Client: One target tyrosine sits on a helix with nanobody side chains gathered all around it. What can we learn about binding there? The target is a DUF1877 family protein from Moraxella: MINFDFYISHEKVGGLNFQICYSISGEIVYENSLVINEDLFSLIEDDFSLCYDCNTKKHEYYHWGINFHDGKDAIDIEKRLYYRLDKLKKNLVKDLDYHWLDNDCVNYLEINKKNFENFIIYVINFINNNQIKGRDGLYVIGI

The starting nanobody is: DVQLQASGGGSVQAGGSLRLSCVASQNISDNMIVGWYRQVPGSQRERVALIFSGSTIYAGSVEGRFTISRDNAKNSIYLQMNNLKPEDSAVYYCRALDDDSYWGQGTQVTVSS

Computed backbone of the complex, before any changes:
């Protein structure tokens, strides 16, 4: 079942986790970063994958890797997350495009829909944090 | 490129009402996410209300008291704030989010007990 356990870390976290870090002067900053387990991140991963890869000038995303999103990518991710939140509020989970989830996971997510909405909101707030000085993007780090 | 001009702030006693307005310099497309944020000094700017594609999103703390609307003919976004509380005191910013993020200058709302 999907674990809605996400938290702020101040250091790199391994395991089956994704870590969203601010970029300052092009460098990964682990201070005040968001740690999200893989199963939970998979529910929103497409919002990040369509904006990736400024270096190759292609939408190319590495599930197990380091992915950089510049300021324009972060804006697009934020917009996509708002649309995902809206779809989630308006529809049953079984009618959304989560084709890899079995019926038990779909039912669990429907019962816990408010937790999923709160998670999306938290990620949006993390991305839109205006108190991070010198920020030039986001890193999404998968192990 | 979109310029946003916010207005309508002021001082009001708790329980009172204010209406904020934000005028855009050009047409705001229906798929833009537009709305209002607020910030108190030393805190993160927080989302208050957004409207896009016929949908609205409200912060839990303002739901039922605030109403966002838009008038496409006037390129305007409005925030009707009823039953105001001292904790609603903040600088309110309008925002348009599309392929870029556009912010208006703030308008101060002060709610006294």
């Amino acid at each position: 079942m999907i674990n809605f356990d996400f938290y702020i870390s101040h250091e790199k976290v391994g395991g089956l986790n994704f870590q969203i870090c601010y970029s300052i002067s092009g460098e990964i900053v682990y201070e005040n970063s968001l740690v999200i387990n893989e199963d939970l991140f998979s529910l929103i991963e497409d919002d990040f994958s369509l904006c990736y890869d400024c270096n190759t000038k292609k939408h190319e995303y590495y599930h197990w890797g380091i992915n950089f999103h510049d300021g324009k990518d972060a804006i697009d991710i934020e917009k996509r997350l708002y649309y995902r939140l809206d779809k989630l509020k308006k529809n049953l989970v079984k009618d959304l495009d989560y084709h890899w989830l079995d019926n038990d996971c779909v039912n669990y997510l429907e019962i816990n829909k408010k937790n999923f909405e709160n998670f999306i909101i938290y990620v949006i707030n993390f991305i839109n944090n205006n108190q991070i000085k010198g920020r030039d993007g986001l890193y999404v780090i998968g192990i | 490129d979109v310029q946003l001009q916010a207005s309508g702030g002021g001082s009001v006693q708790a329980g009172g009402s204010l209406r904020l307005s934000c005028v855009a310099s050009q047409n705001i497309s229906d798929n833009m996410i537009v709305g209002w944020y607020r910030q108190v000094p030393g805190s993160q700017r927080e989302r208050v209300a957004l409207i896009f594609s016929g949908s609205t999103i409200y912060a839990g703390s303002v739901e039922g008291r605030f109403t966002i609307s838009r008038d496409n003919a006037k390129n305007s976004i409005y925030l009707q704030m009823n039953n105001l509380k001292p904790e609603d005191s903040a600088v309110y910013y309008c925002r348009a989010l599309d392929d870029d993020s556009y912010w208006g200058q703030g308008t101060q709302v002060t709610v006294s007990s």

Consultant: That tyrosine is Y82, numbering each chain sequentially rather than by an antibody scheme. The binder's I33, L50, F52, I57 and L97 pack against it, while its Y37 and R47 form hydrogen bonds to it. Nearby, the binder's CDR3 loop pairs with the target's charged K72, E78 and K79, and CDR2 reaches Y83, D86 and K90. All structures and outcomes here are model predictions, and experiments might disagree.

Client: The first step mutates the binder with L50S+D98Q. What happens?

Consultant: The pair is predicted to destabilize the complex. In CDR2, L50 gives up its packing on the target's Y82 for a serine hydrogen bond. In CDR3, neutral Q98 loses the salt bridge to the target's K79 and only grazes I75. The pose also shifts, and either mutation could be responsible.

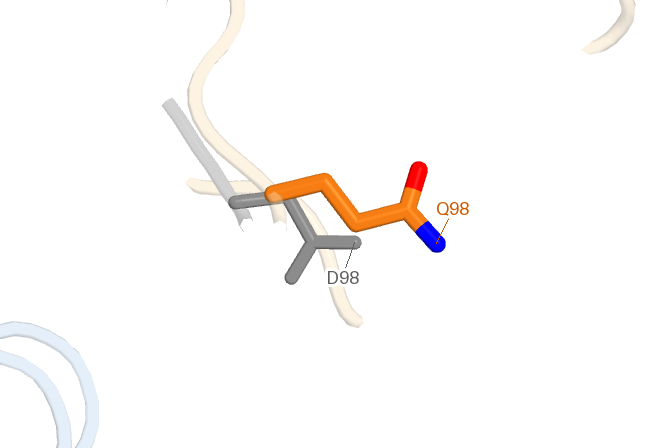
D98Q with the old binder overlaid on the new pose and no target residue near enough to draw; close-ups show old side chains in gray, new ones in orange and target residues in blue. Only one of the repeated predictions is pictured each time, with dashes for its possible hydrogen bonds; the text counts only contacts that most of the models share.

Client: What about S55D+D100N?

Consultant: That is a much poorer predicted binder, with no reliable placement on the target. The binder's S55 had hydrogen bonds to the target's D86 and K90, and its D100 had a salt bridge to K72. An aspartate beside D86 plausibly brings repulsion, while N100 removes a charge partner for K72.

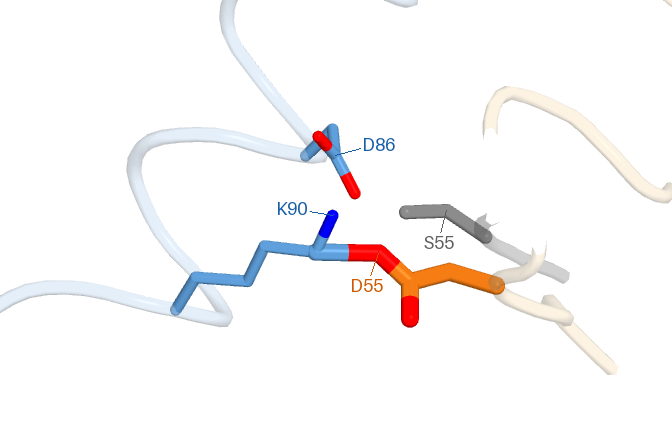
S55D beside the target's D86 and K90.

Client: And S53Y+G54S, both in CDR2?

Consultant: This one is a better predicted binder and becomes the best design so far. S53 offered a hydrogen bond to the target's Y83, whereas the larger Y53 packs against Y82, Y83 and D86. G54 had no steady contact, but S54 bonds to D86 and K90 through its backbone and to D86 through its hydroxyl. The binder's F52 also reaches the target's L85 and K89. These gains seem to outweigh lost contacts from CDR1 to Y83 and from D100 to K72. Both mutations carry forward.

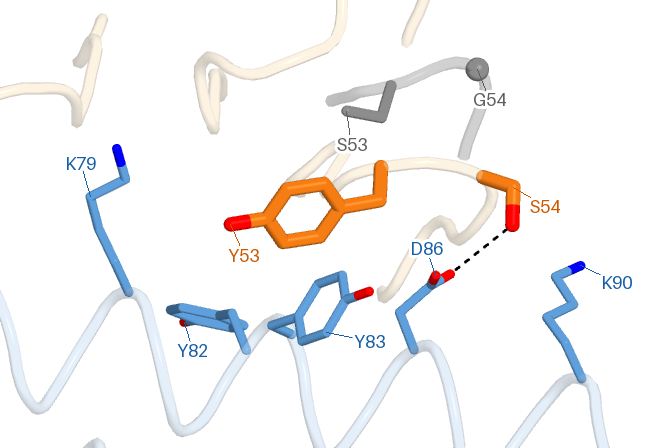
S53Y+G54S with the target's K79, Y82, Y83, D86 and K90.

Client: From there, how does Y53K+R95H fare?

Consultant: It is predicted to destabilize the complex severely, and no dependable pose emerges. Lysine replaces the ring lying against the target's Y82, Y83 and D86. In CDR3, histidine is shorter than R95 and usually uncharged, so it is probably a weak substitute in the salt bridge to the target's E78.

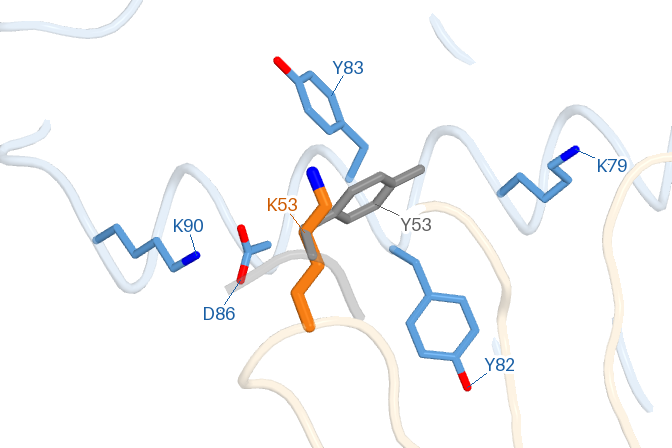
Y53K among the target's K79, Y82, Y83, D86 and K90.

Client: What does S54N+L97V do?

Consultant: The result is a far poorer predicted binder, whose position on the target is uncertain. Asparagine replaces the serine that bonds to the target's D86, and the shorter valine may not reach E78 and K79 as L97 does. Without a trustworthy pose, that remains inference.

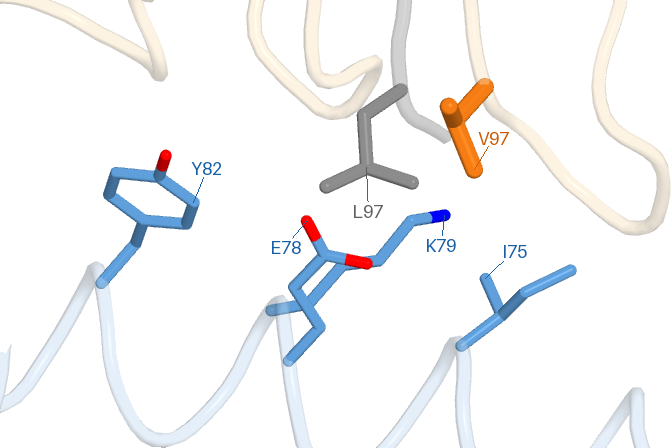
L97V near the target's I75, E78, K79 and Y82.

Client: Suppose we take I33L+S54R.

Consultant: Those are predicted to destabilize the complex greatly, leaving no convincing pose. I33, in CDR1, packs on the target's K79 and Y82, and leucine branches differently. Arginine at binder position 54 might suit the target's D86, but it also brings bulk and positive charge close to K90.

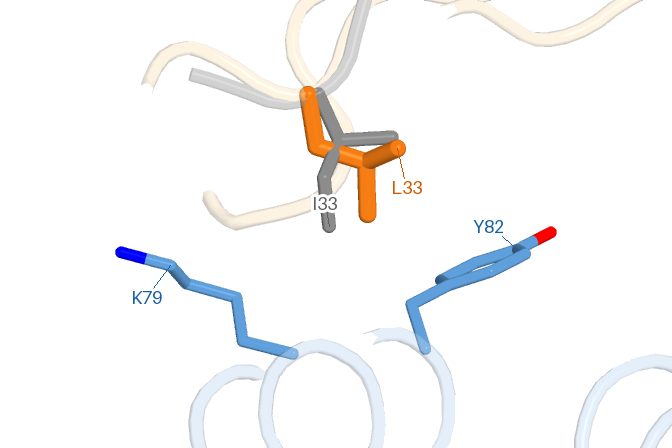
I33L overlaid on the earlier design's pose, with the target's K79 and Y82.

Client: How about S55T+D98N?

Consultant: It makes a poorer predicted binder. Where S55 bonded to the target's D86 through backbone and side chain, T55 bonds to D86 and K90. N98 exchanges the salt bridge to the target's K79 for a backbone hydrogen bond. The binder gains contacts with Y83, but its F52 leaves L85 and K89, and its Y53 leaves Y82. That rearranged packing may be part of the cost.

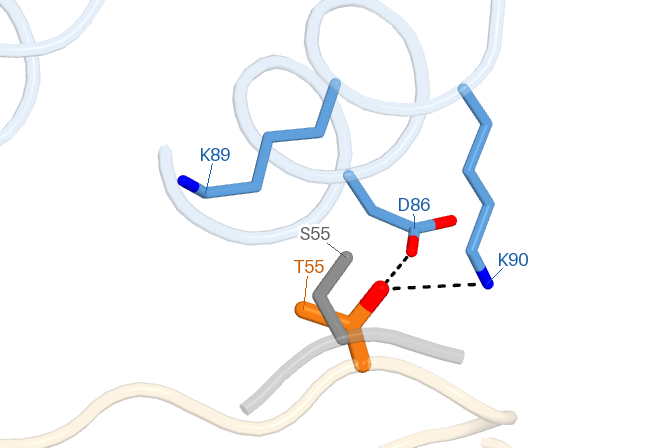
S55T with the target's D86, K89 and K90.

Client: And two aromatics, S54Y+D98W?

Consultant: Predicted stability is essentially unchanged, so the best design so far stays. Y54 keeps the backbone bonds to the target's D86 and K90 but loses serine's side-chain bond. W98 replaces the K79 salt bridge with a backbone bond. Evidently binder position 54 can take a large residue and that salt bridge is not indispensable, although the two mutations could offset each other.

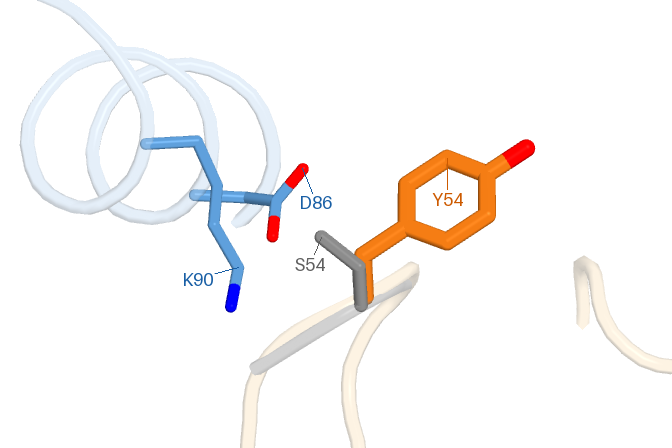
S54Y beside the target's D86 and K90.

Client: What follows from L50W+S54E?

Consultant: This step is predicted to destabilize the complex heavily, and the binder cannot be placed with confidence. Tryptophan may crowd the spot where L50 meets the target's Y82. Glutamate puts a negative charge where S54 bonded to the target's acidic D86. Either could be enough.

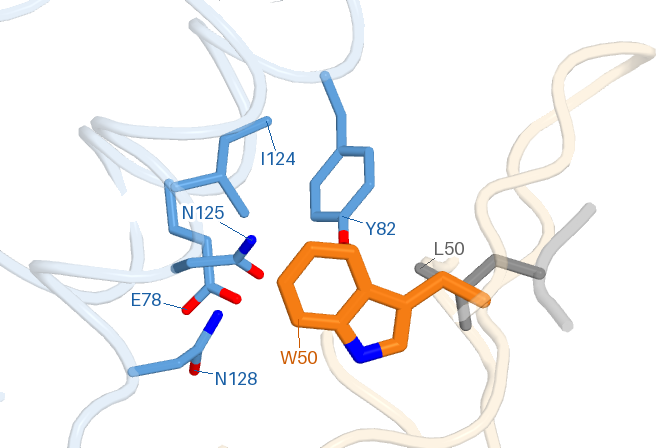
L50W with the target's E78, Y82, I124, N125 and N128.

Client: What about S55G+S101A?

Consultant: It is a much poorer predicted binder. G55 keeps the backbone bond to the target's D86 but has no hydroxyl to offer. In CDR3, A101 packs on the target's I75, which S101 only brushed. These small changes do not fully explain so large a drop, though glycine may also loosen CDR2.

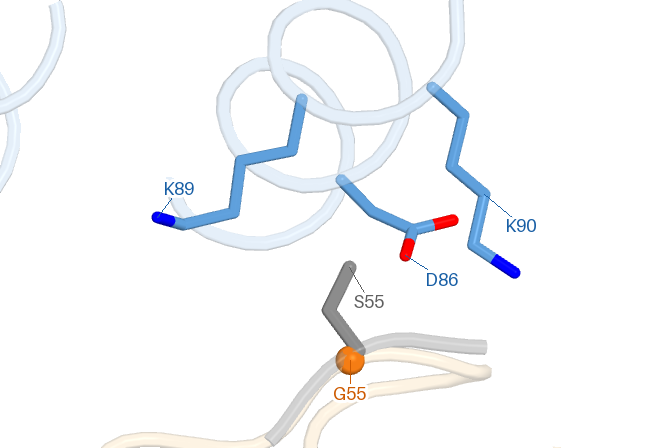
S55G near the target's D86, K89 and K90.

Client: And N31F+M32A, in CDR1?

Consultant: Together they are predicted to stabilize the complex, and both carry forward as the best design so far. N31 only skimmed the target's K79, and M32, F31 and A32 make no steady target contact. Elsewhere, the binder's Y53 gains a hydrogen bond to the backbone of K79 and its D99 gains a salt bridge to that lysine, while its L97 stops packing there. The benefit looks indirect, perhaps through how the loops settle.

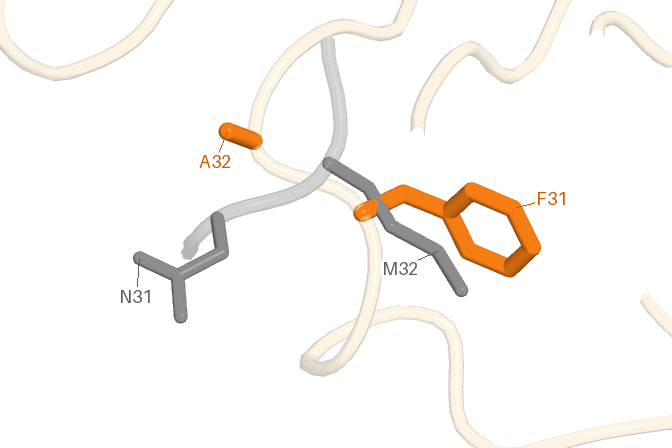
N31F+M32A with the old binder overlaid on the new pose and no target residue near enough to draw.

Client: On that design, what does I33M+R95N give?

Consultant: A far poorer predicted binder, lacking a credible pose. Flexible methionine replaces the branched isoleucine against the target's K79 and Y82, and asparagine cannot form R95's salt bridge to E78. Both binder positions featured in earlier large drops, though always alongside another mutation.

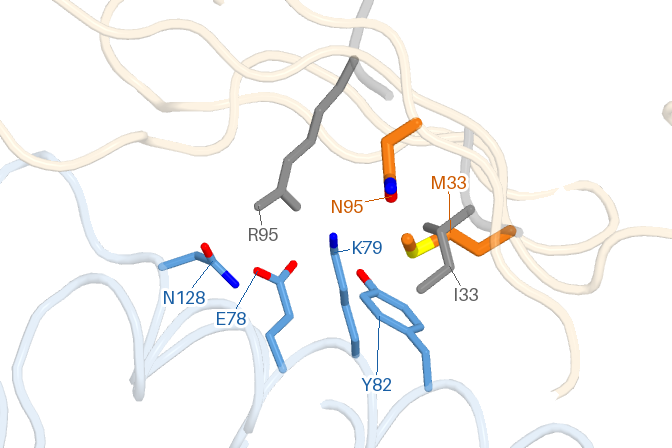
I33M+R95N with the target's E78, K79, Y82 and N128.

Client: How does F52D+S55G turn out?

Consultant: It is predicted to destabilize the complex sharply, with no well-defined pose. The binder's F52 spans the target's Y82, L85, D86 and K89. Aspartate removes that broad nonpolar surface and puts like charge near D86, while G55 again lacks the hydroxyl that bonded there.

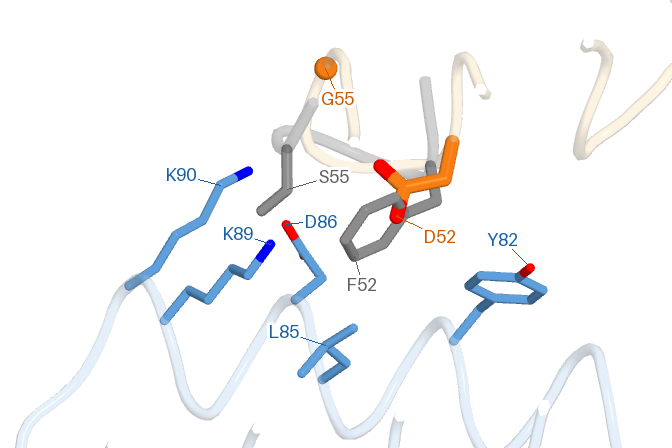
F52D+S55G with the target's Y82, L85, D86, K89 and K90.

Client: What of S54Q+S55A?

Consultant: This too is a much poorer predicted binder. The backbone bonds to the target's D86 and K90 survive, but neither new side chain bonds to D86 as the serines did. The binder's D99 also loses a backbone bond to the target's K72. Since Y54 was tolerated earlier, I suspect position 55, or the loss of both serines together.

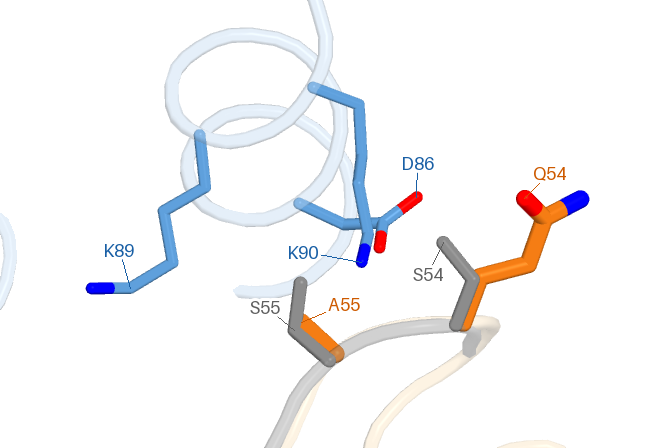
S54Q+S55A beside the target's D86, K89 and K90.

Client: And S55G+D100N?

Consultant: The combination is predicted to destabilize the complex greatly. N100, like D100 in this design, makes only glancing contact with the target's K72 and I75. G55 loses the side-chain bond to the target's D86, and the neighbouring S54 loses its backbone bond there too. That points toward the glycine, without isolating it.

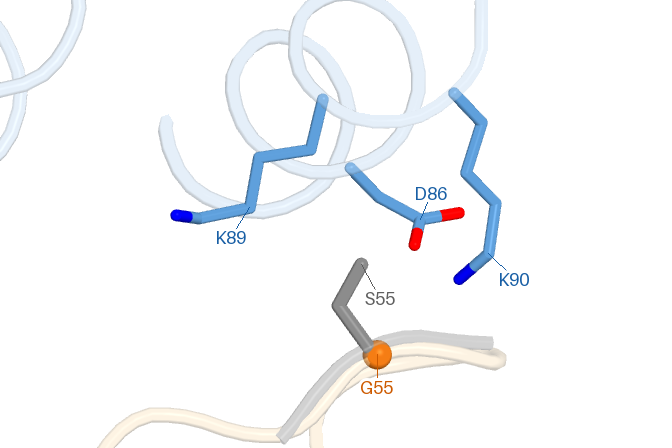
S55G with the target's D86, K89 and K90.

Client: So which design is best overall?

Consultant: The one carrying N31F+M32A+S53Y+G54S, a far better predicted binder than the start, with a confidently modelled interface. Its sequence is: DVQLQASGGGSVQAGGSLRLSCVASQNISDFAIVGWYRQVPGSQRERVALIFYSSTIYAGSVEGRFTISRDNAKNSIYLQMNNLKPEDSAVYYCRALDDDSYWGQGTQVTVSS

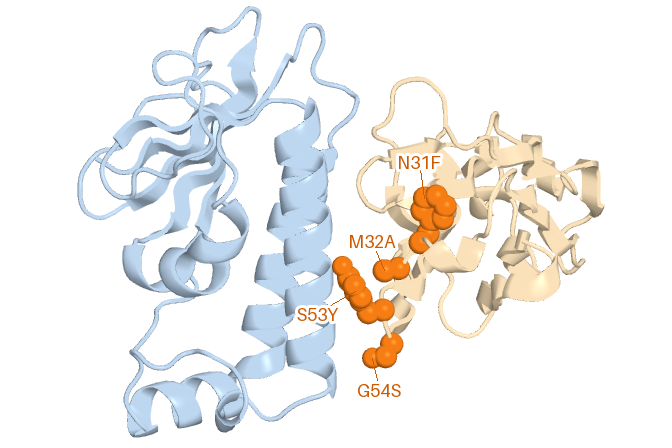
The whole final complex, with the target pale blue, the binder pale orange and side chains that differ from the start as orange spheres.

Client: What does this target want from a binder?

Consultant: The predictions favor nonpolar and aromatic packing around the target's Y82, supplied by the binder's I33, L50, F52 and Y53. They favor small hydrogen-bond donors facing the target's D86, especially serine at binder position 55, since every variant replacing it fared worse. Position 54 appears somewhat more tolerant.

They also favor complementary charges, with the binder's R95 against E78 and its D98 and D99 near K79, while its L97 packs on E78. The framework's Q39, Q44, R45 and R47 add polar contacts with the target's Y82, N125 and N130, though no step tests them.

The predictions argue against acidic residues near D86, stripping the hydroxyl from position 55, shortening R95, and reshaping the side chains packed on Y82. Because the mutations all came in pairs, these preferences are patterns across variants rather than isolated effects.